# Fitting a nanobody to a FeoA-like domain

A protein surface that mixes acids, bases and hydrophobic side chains poses a problem of placement. A binder must pair charges and cover nonpolar patches together, and every polar group it buries needs a partner to replace the water it loses. Here that surface belongs to a ferrous iron transporter FeoA-like domain-containing protein from Helicobacter, and the binder is a 113-residue nanobody.

Target sequence: MLFKSTNKDSEQRIKMTLYDCNLGEECKIVRCDTQDNALKDRFISFGIVKDKVCRVVSHSINHLAVAVIIEGTQVALRDSEAKLIIVEPIK

Starting nanobody: DVQLQASGGGSVQAGGSLRLSCVASQNLSDNWVLGWYRQVPGSQRERVALIADGRTNYAGSVEGRFTISRDNAKNSIYLQMNNLKPEDSAVYYCRAADYLDYWGQGTQVTVSS

All structures and changes in binding are computed, not measured, and reflect how a structure prediction model rates each variant's interface. Numbering runs sequentially along each chain rather than by an antibody scheme. Residues belong to the nanobody unless marked as the target's.

At the start, framework Y37 and R47 hydrogen-bond to target D20, and R47 also reaches target N22 and E25. CDR2 lies against target residues 11 to 14, while CDR3 forms salt bridges with target D20 and K83. Each mutant is built on, and compared with, the best design so far: the incumbent.

## 1. D101->S

The mutant D101->S ranks lower than the starting design. D101, in CDR3, forms a salt bridge with K83 on a target helix. Serine is polar but uncharged, so losing that pair is a plausible cause, although the model cannot place this mutant with confidence.

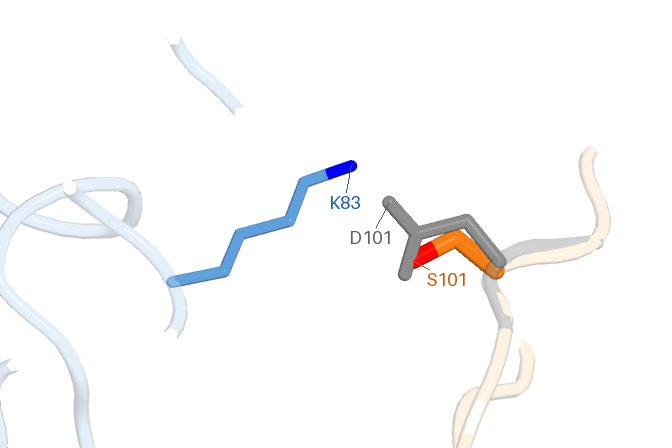
D101->S overlaid on the earlier pose near target K83, with the old side chain gray, the new one orange and target residues blue. Only one of the repeated predictions is pictured each time, with dashes for its possible hydrogen bonds; some don't hold up in repeat predictions, and the text doesn't count them.

## 2. R95->L and D101->E

With R95->L and D101->E, the predicted effect is strongly negative. R95, also in CDR3, rests on target Y19 and pairs with target D20, though it lies near the like charge of target K83. Leucine removes its charge, while glutamate lengthens the acid at 101. No reliable pose emerges, and the two effects cannot be separated.

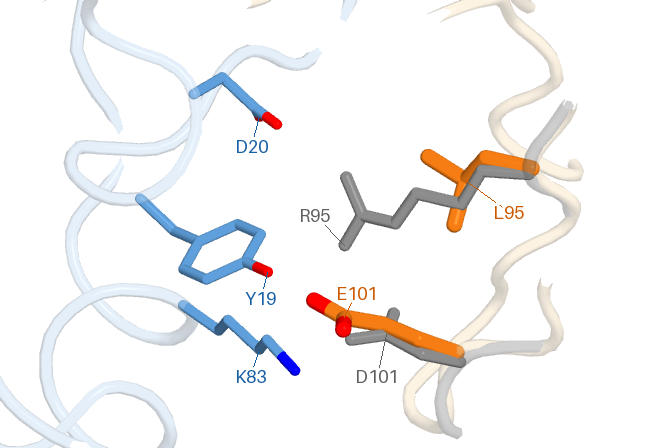
R95->L and D101->E overlaid on the earlier pose, with target Y19, D20 and K83.

## 3. R55->I and N57->L

The CDR2 mutations R55->I and N57->L come out behind in the prediction. I55 keeps arginine's contact with target Q12 but cannot hydrogen-bond to the backbone of target E11. L57 extends asparagine's reach from target I14 to M16 and P89. The added hydrophobic contact brings the pair no net benefit.

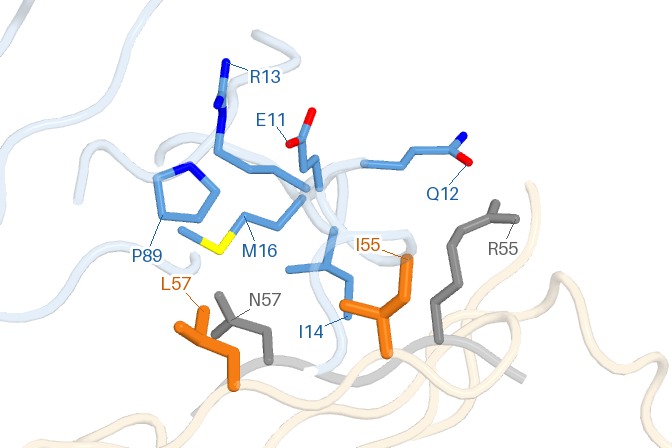
R55->I and N57->L beside target E11 to I14, M16 and P89.

## 4. L50->Y

L50->Y ranks lower. In CDR2, L50 only grazes target I14 and D20, which might suggest room for a larger side chain. The tyrosine mutant has no dependable pose, however, so poor accommodation of the ring is only a possible explanation.

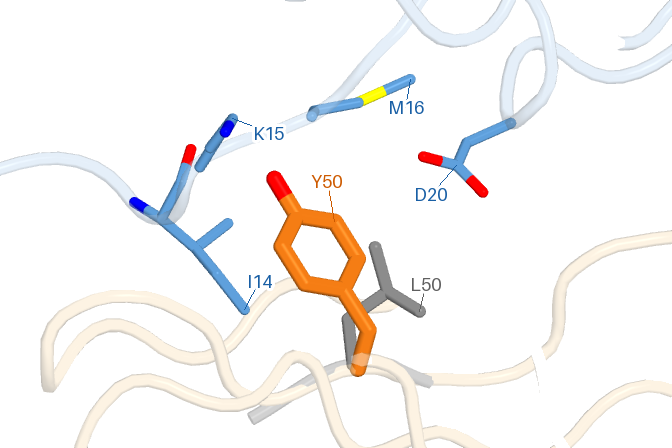
L50->Y overlaid on the earlier pose, with target I14, K15, M16 and D20.

## 5. R55->S

R55->S leaves the prediction essentially unchanged. Arginine's contacts with target E11 and Q12 give way to serine lying against target I14, and L50 settles onto target M16. Either the arginine contributes little or the new packing compensates. The starting design remains the incumbent.

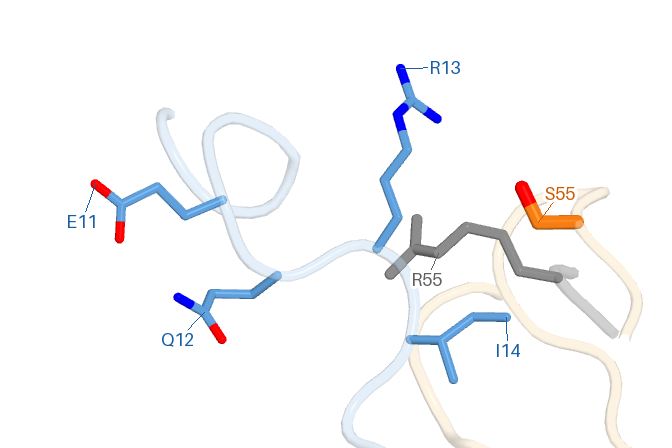
R55->S beside target E11, Q12, R13 and I14.

## 6. R95->Y and D101->W

Combining R95->Y with D101->W puts the mutant far behind in the prediction. Two bulky aromatics replace the residues that form salt bridges with target D20 and K83, and the binding geometry becomes uncertain. Lost charge pairing, crowding or both could be responsible.

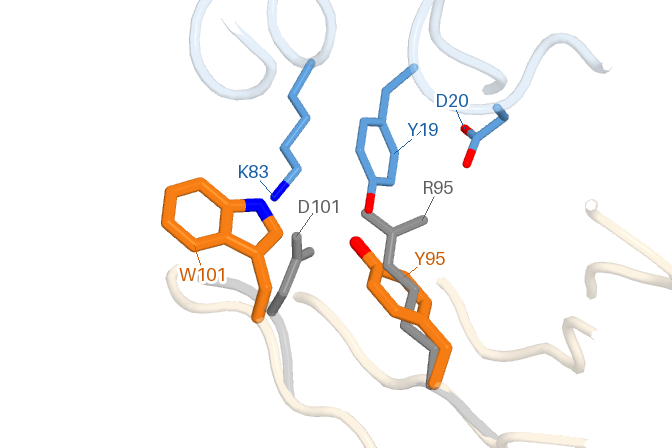
R95->Y and D101->W overlaid on the earlier pose, with target Y19, D20 and K83.

## 7. V33->K

The predicted effect of V33->K is positive. In CDR1, valine just brushes target K15. Lysine lies along target I14, hydrogen-bonds to the backbone of target K15 and forms a salt bridge with target D20. Its long hydrocarbon stem and charged tip appear well matched to a nonpolar patch beside an acid. This mutant becomes the incumbent.

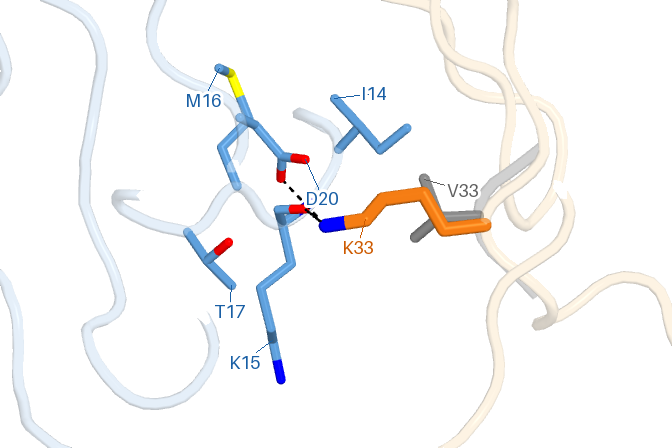
V33->K beside target I14 to T17 and D20.

## 8. R55->E and D101->Q

Together, R55->E and D101->Q rank far lower. In the incumbent, R55 lies across target Q12, R13 and I14 and bonds to the backbone of the first, while D101 pairs with target K83. Neither replacement holds a stable contact. The nanobody shifts, and Y37 loses its hydrogen bond to target D20. Either mutation could drive the decline.

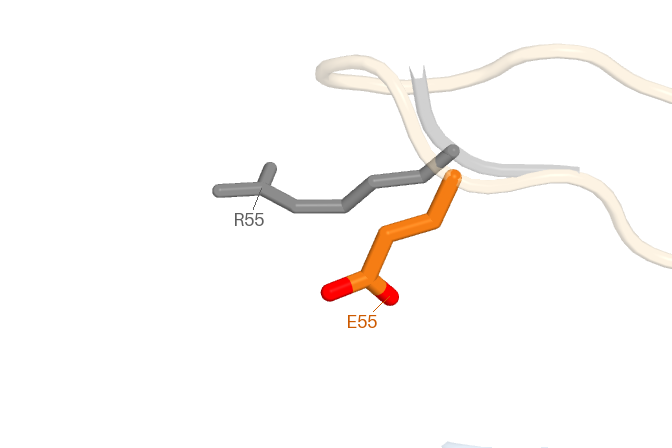
R55->E with the old binder overlaid on the new pose, where no target residue is close enough to draw.

## 9. N57->Y

N57->Y comes out behind in the prediction. Asparagine only skims target I14, M16 and P89, whereas tyrosine presses against the last two. The pose moves, creating some CDR1 contacts but breaking the hydrogen bonds from Y37 to target D20 and from R55 to target Q12. Local packing seems to come at the expense of the wider fit.

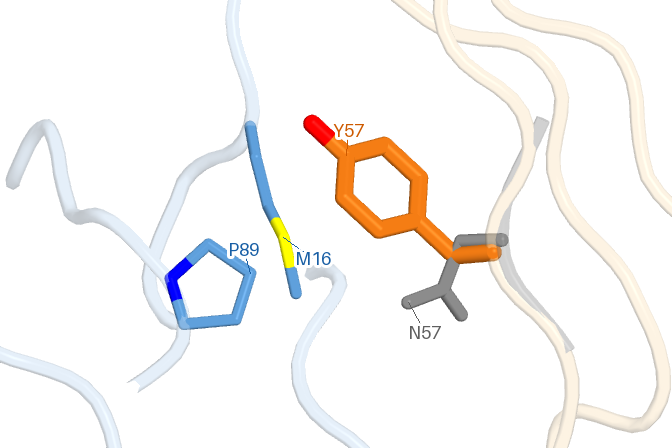
N57->Y near target M16 and P89, with the old binder overlaid on the new pose.

## 10. R55->Y

R55->Y ranks higher. Tyrosine gives up arginine's backbone hydrogen bond to target Q12 and lies across target R13, I14 and K15. K33 trades packing on target I14 for target K15, A52 also meets that lysine, and L50 gains target M16. A broad ring may suit the nonpolar parts of this stretch, and it removes a positive charge near two target bases. The incumbent now carries K33 and Y55.

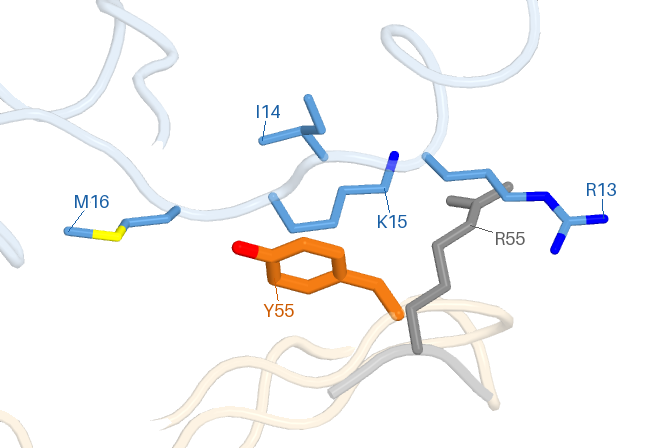
R55->Y beside target R13 to M16, with the old binder overlaid on the new pose.

## 11. A52->N and L100->Y

For A52->N with L100->Y, the predicted effect is negative. Position 52, in CDR2, moves from target K15 to target I14, while position 100, in CDR3, has no persistent contact as either residue. D53 gains a salt bridge with target R13, but L50 leaves target M16 and Y55 leaves target K15. The lost packing may matter, though neither mutation is isolated.

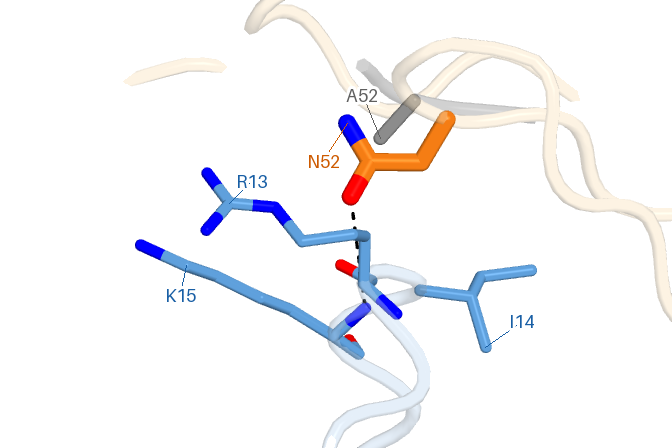
A52->N beside target R13, I14 and K15.

## 12. A59->D

The mutant A59->D ranks lower. Alanine, in CDR2, scarcely reaches target N22. Aspartate hydrogen-bonds to it but brings a negative charge close to target E25, and the repulsion probably outweighs the new bond.

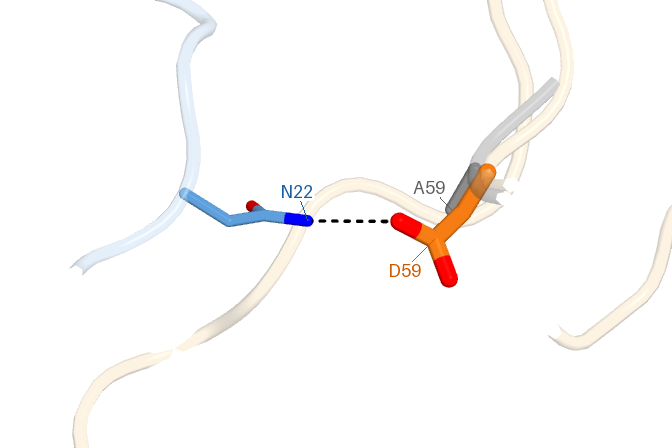
A59->D beside target N22.

## 13. D101->I

D101->I comes out far behind in the prediction. The salt bridge with target K83 is replaced by glancing contact with that lysine and target Y19. D98 picks up a salt bridge with target R13, but this does not make up the loss. As with serine, the missing carboxylate is the likely cause.

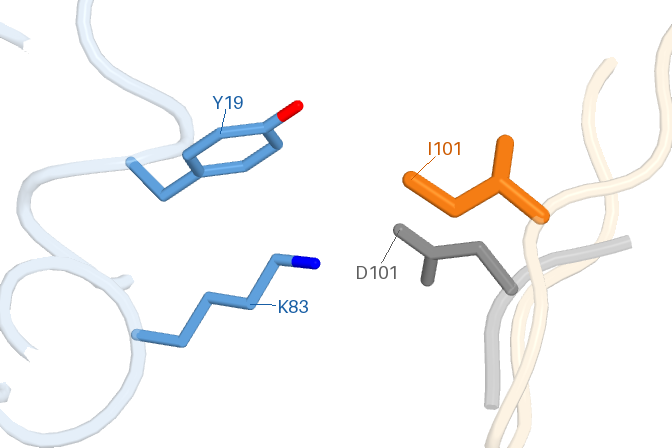
D101->I beside target Y19 and K83.

## 14. L50->Y

On the present incumbent, L50->Y has a large negative predicted effect. Leucine now sits against target M16 and D20. Tyrosine contacts target K15 and M16 and hydrogen-bonds to their backbone, but K33 loses both its backbone bond and its salt bridge with target D20. The ring also fared poorly before K33 was present, which suggests it is too large for this spot.

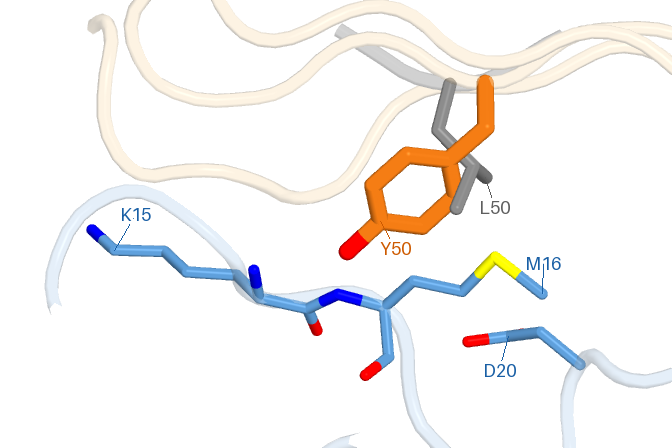
L50->Y beside target K15, M16 and D20.

## 15. N57->D

N57->D ranks far lower. Asparagine sits lightly by target M16 and P89, whereas aspartate forms a salt bridge with target K91. The pose shifts, and the packing of K33 on target K15 and of L50 on target M16 disappears. The new charge pair may draw the nanobody away from a better arrangement.

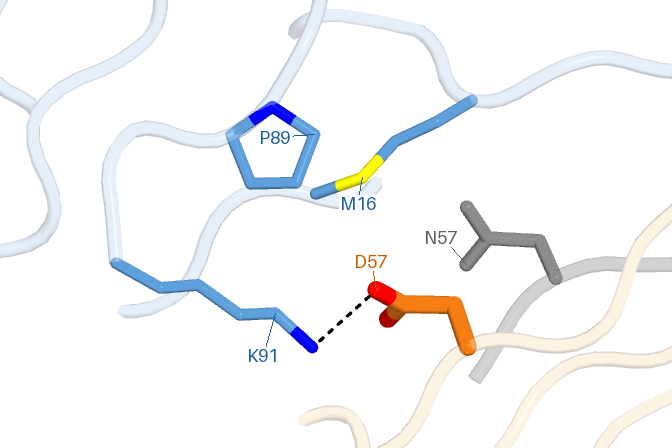
N57->D near target M16, P89 and K91.

## 16. A52->N and R95->S

With A52->N and R95->S, the mutant comes out ahead in the prediction. N52 keeps alanine's contact with target K15 and adds a hydrogen bond to the backbone of target R13. N31 gains a backbone bond to target K15, while Y55 loses contact with target R13 and K15.

S95 abandons arginine's contacts with target Y19 and D20, but also removes a positive charge near target K83. With K33 already paired to target D20, the arginine may be dispensable. Neither mutation is tested alone, and both pass into the new incumbent.

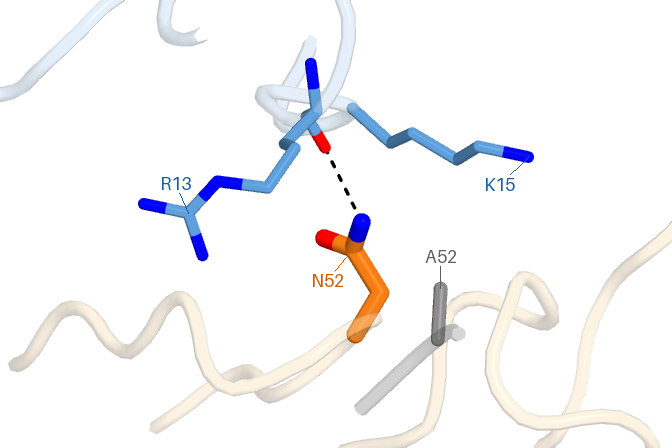
A52->N beside target R13 and K15.

## 17. L100->Y

L100->Y is about neutral in the prediction. Neither side chain engages the target consistently, and R47's loss of packing on target D20 has no clear cost. This hints that Y100 was not the problem in mutant 11, although the background differs. The incumbent keeps leucine.

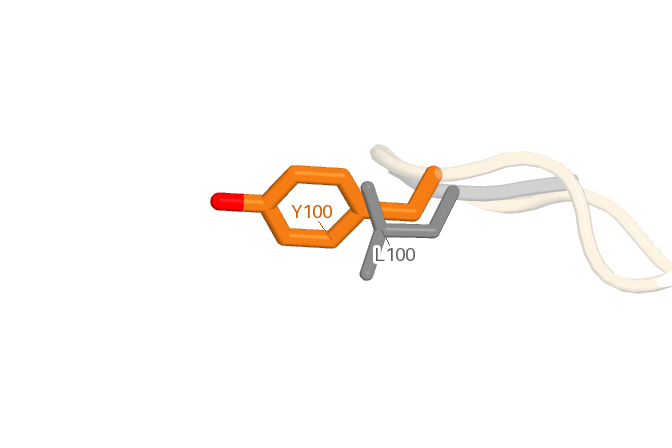
L100->Y, with no target residue close enough to draw.

## 18. D101->I

Made alongside N52 and S95, D101->I ranks far lower. Isoleucine finds nothing to replace the salt bridge with target K83. The pose shifts, N31 loses its bond to target K15, and N52 switches its hydrogen bond from target R13 to target K15. The acid evidently still matters with R95 gone.

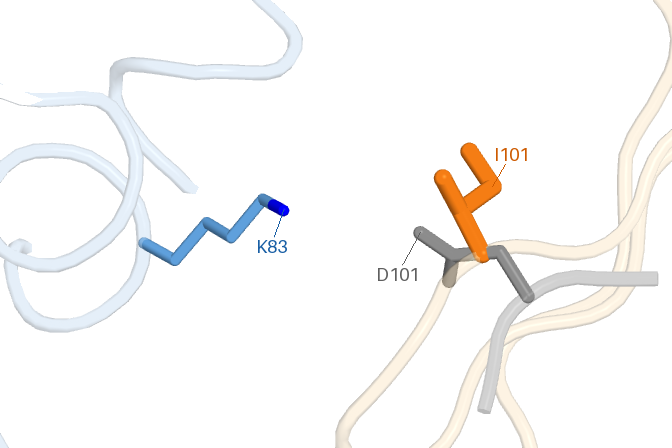
D101->I near target K83.

## 19. D101->T

The predicted effect of D101->T is strongly negative. Threonine makes no lasting target contact in place of the bridge to target K83, and a new salt bridge between D53 and target R13 fails to compensate. A hydroxyl appears to be no substitute for the carboxylate.

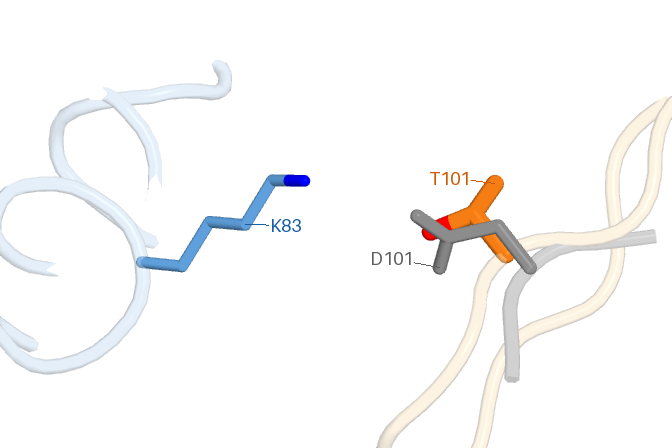
D101->T near target K83.

## The final design

The best design is mutant 16, which carries V33->K, A52->N, R55->Y and R95->S. It ranks far higher than the start, and its interface is predicted with confidence.

Final nanobody: DVQLQASGGGSVQAGGSLRLSCVASQNLSDNWKLGWYRQVPGSQRERVALINDGYTNYAGSVEGRFTISRDNAKNSIYLQMNNLKPEDSAVYYCSAADYLDYWGQGTQVTVSS

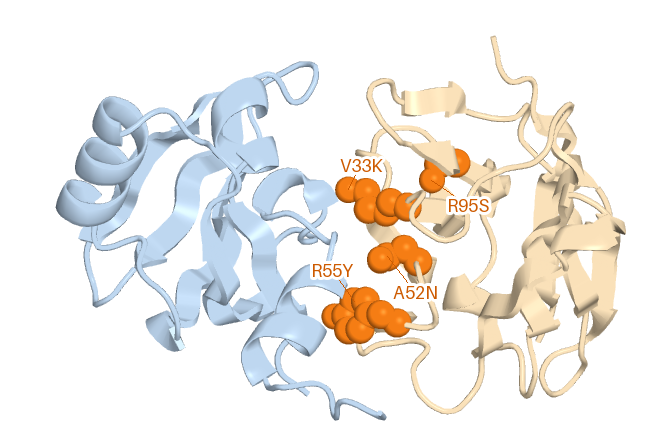
The final complex, with the target pale blue, the nanobody pale orange and the mutated side chains as orange spheres.

## What this target wants from a binder

The predictions favor complementary charges at two target helix residues. Target K83 calls for aspartate at 101: every mutant that replaces it ranks lower, although glutamate is tested only alongside another mutation. Target D20 is served by lysine at 33, together with Y37 and R47. R47 also pairs with target E25, and E63 with target K91, but these framework positions are never varied.

Along target R13 to M16, the predictions favor backbone hydrogen bonds combined with close packing. N31, K33, N52 and D53 supply the bonds, tyrosine at 55 covers target I14, and leucine at 50 fits against target M16. A small, neutral serine at 95 is favored in combination with N52, and position 100 accepts leucine or tyrosine.

The changes to avoid are removing the acid at 101, placing tyrosine at 50, adding an acid at 59 near target E25, and exchanging N57 for tyrosine or aspartate. Several of these create attractive contacts of their own, but the predictions favor a new contact chiefly when it leaves the main charge pairs and the overall pose intact.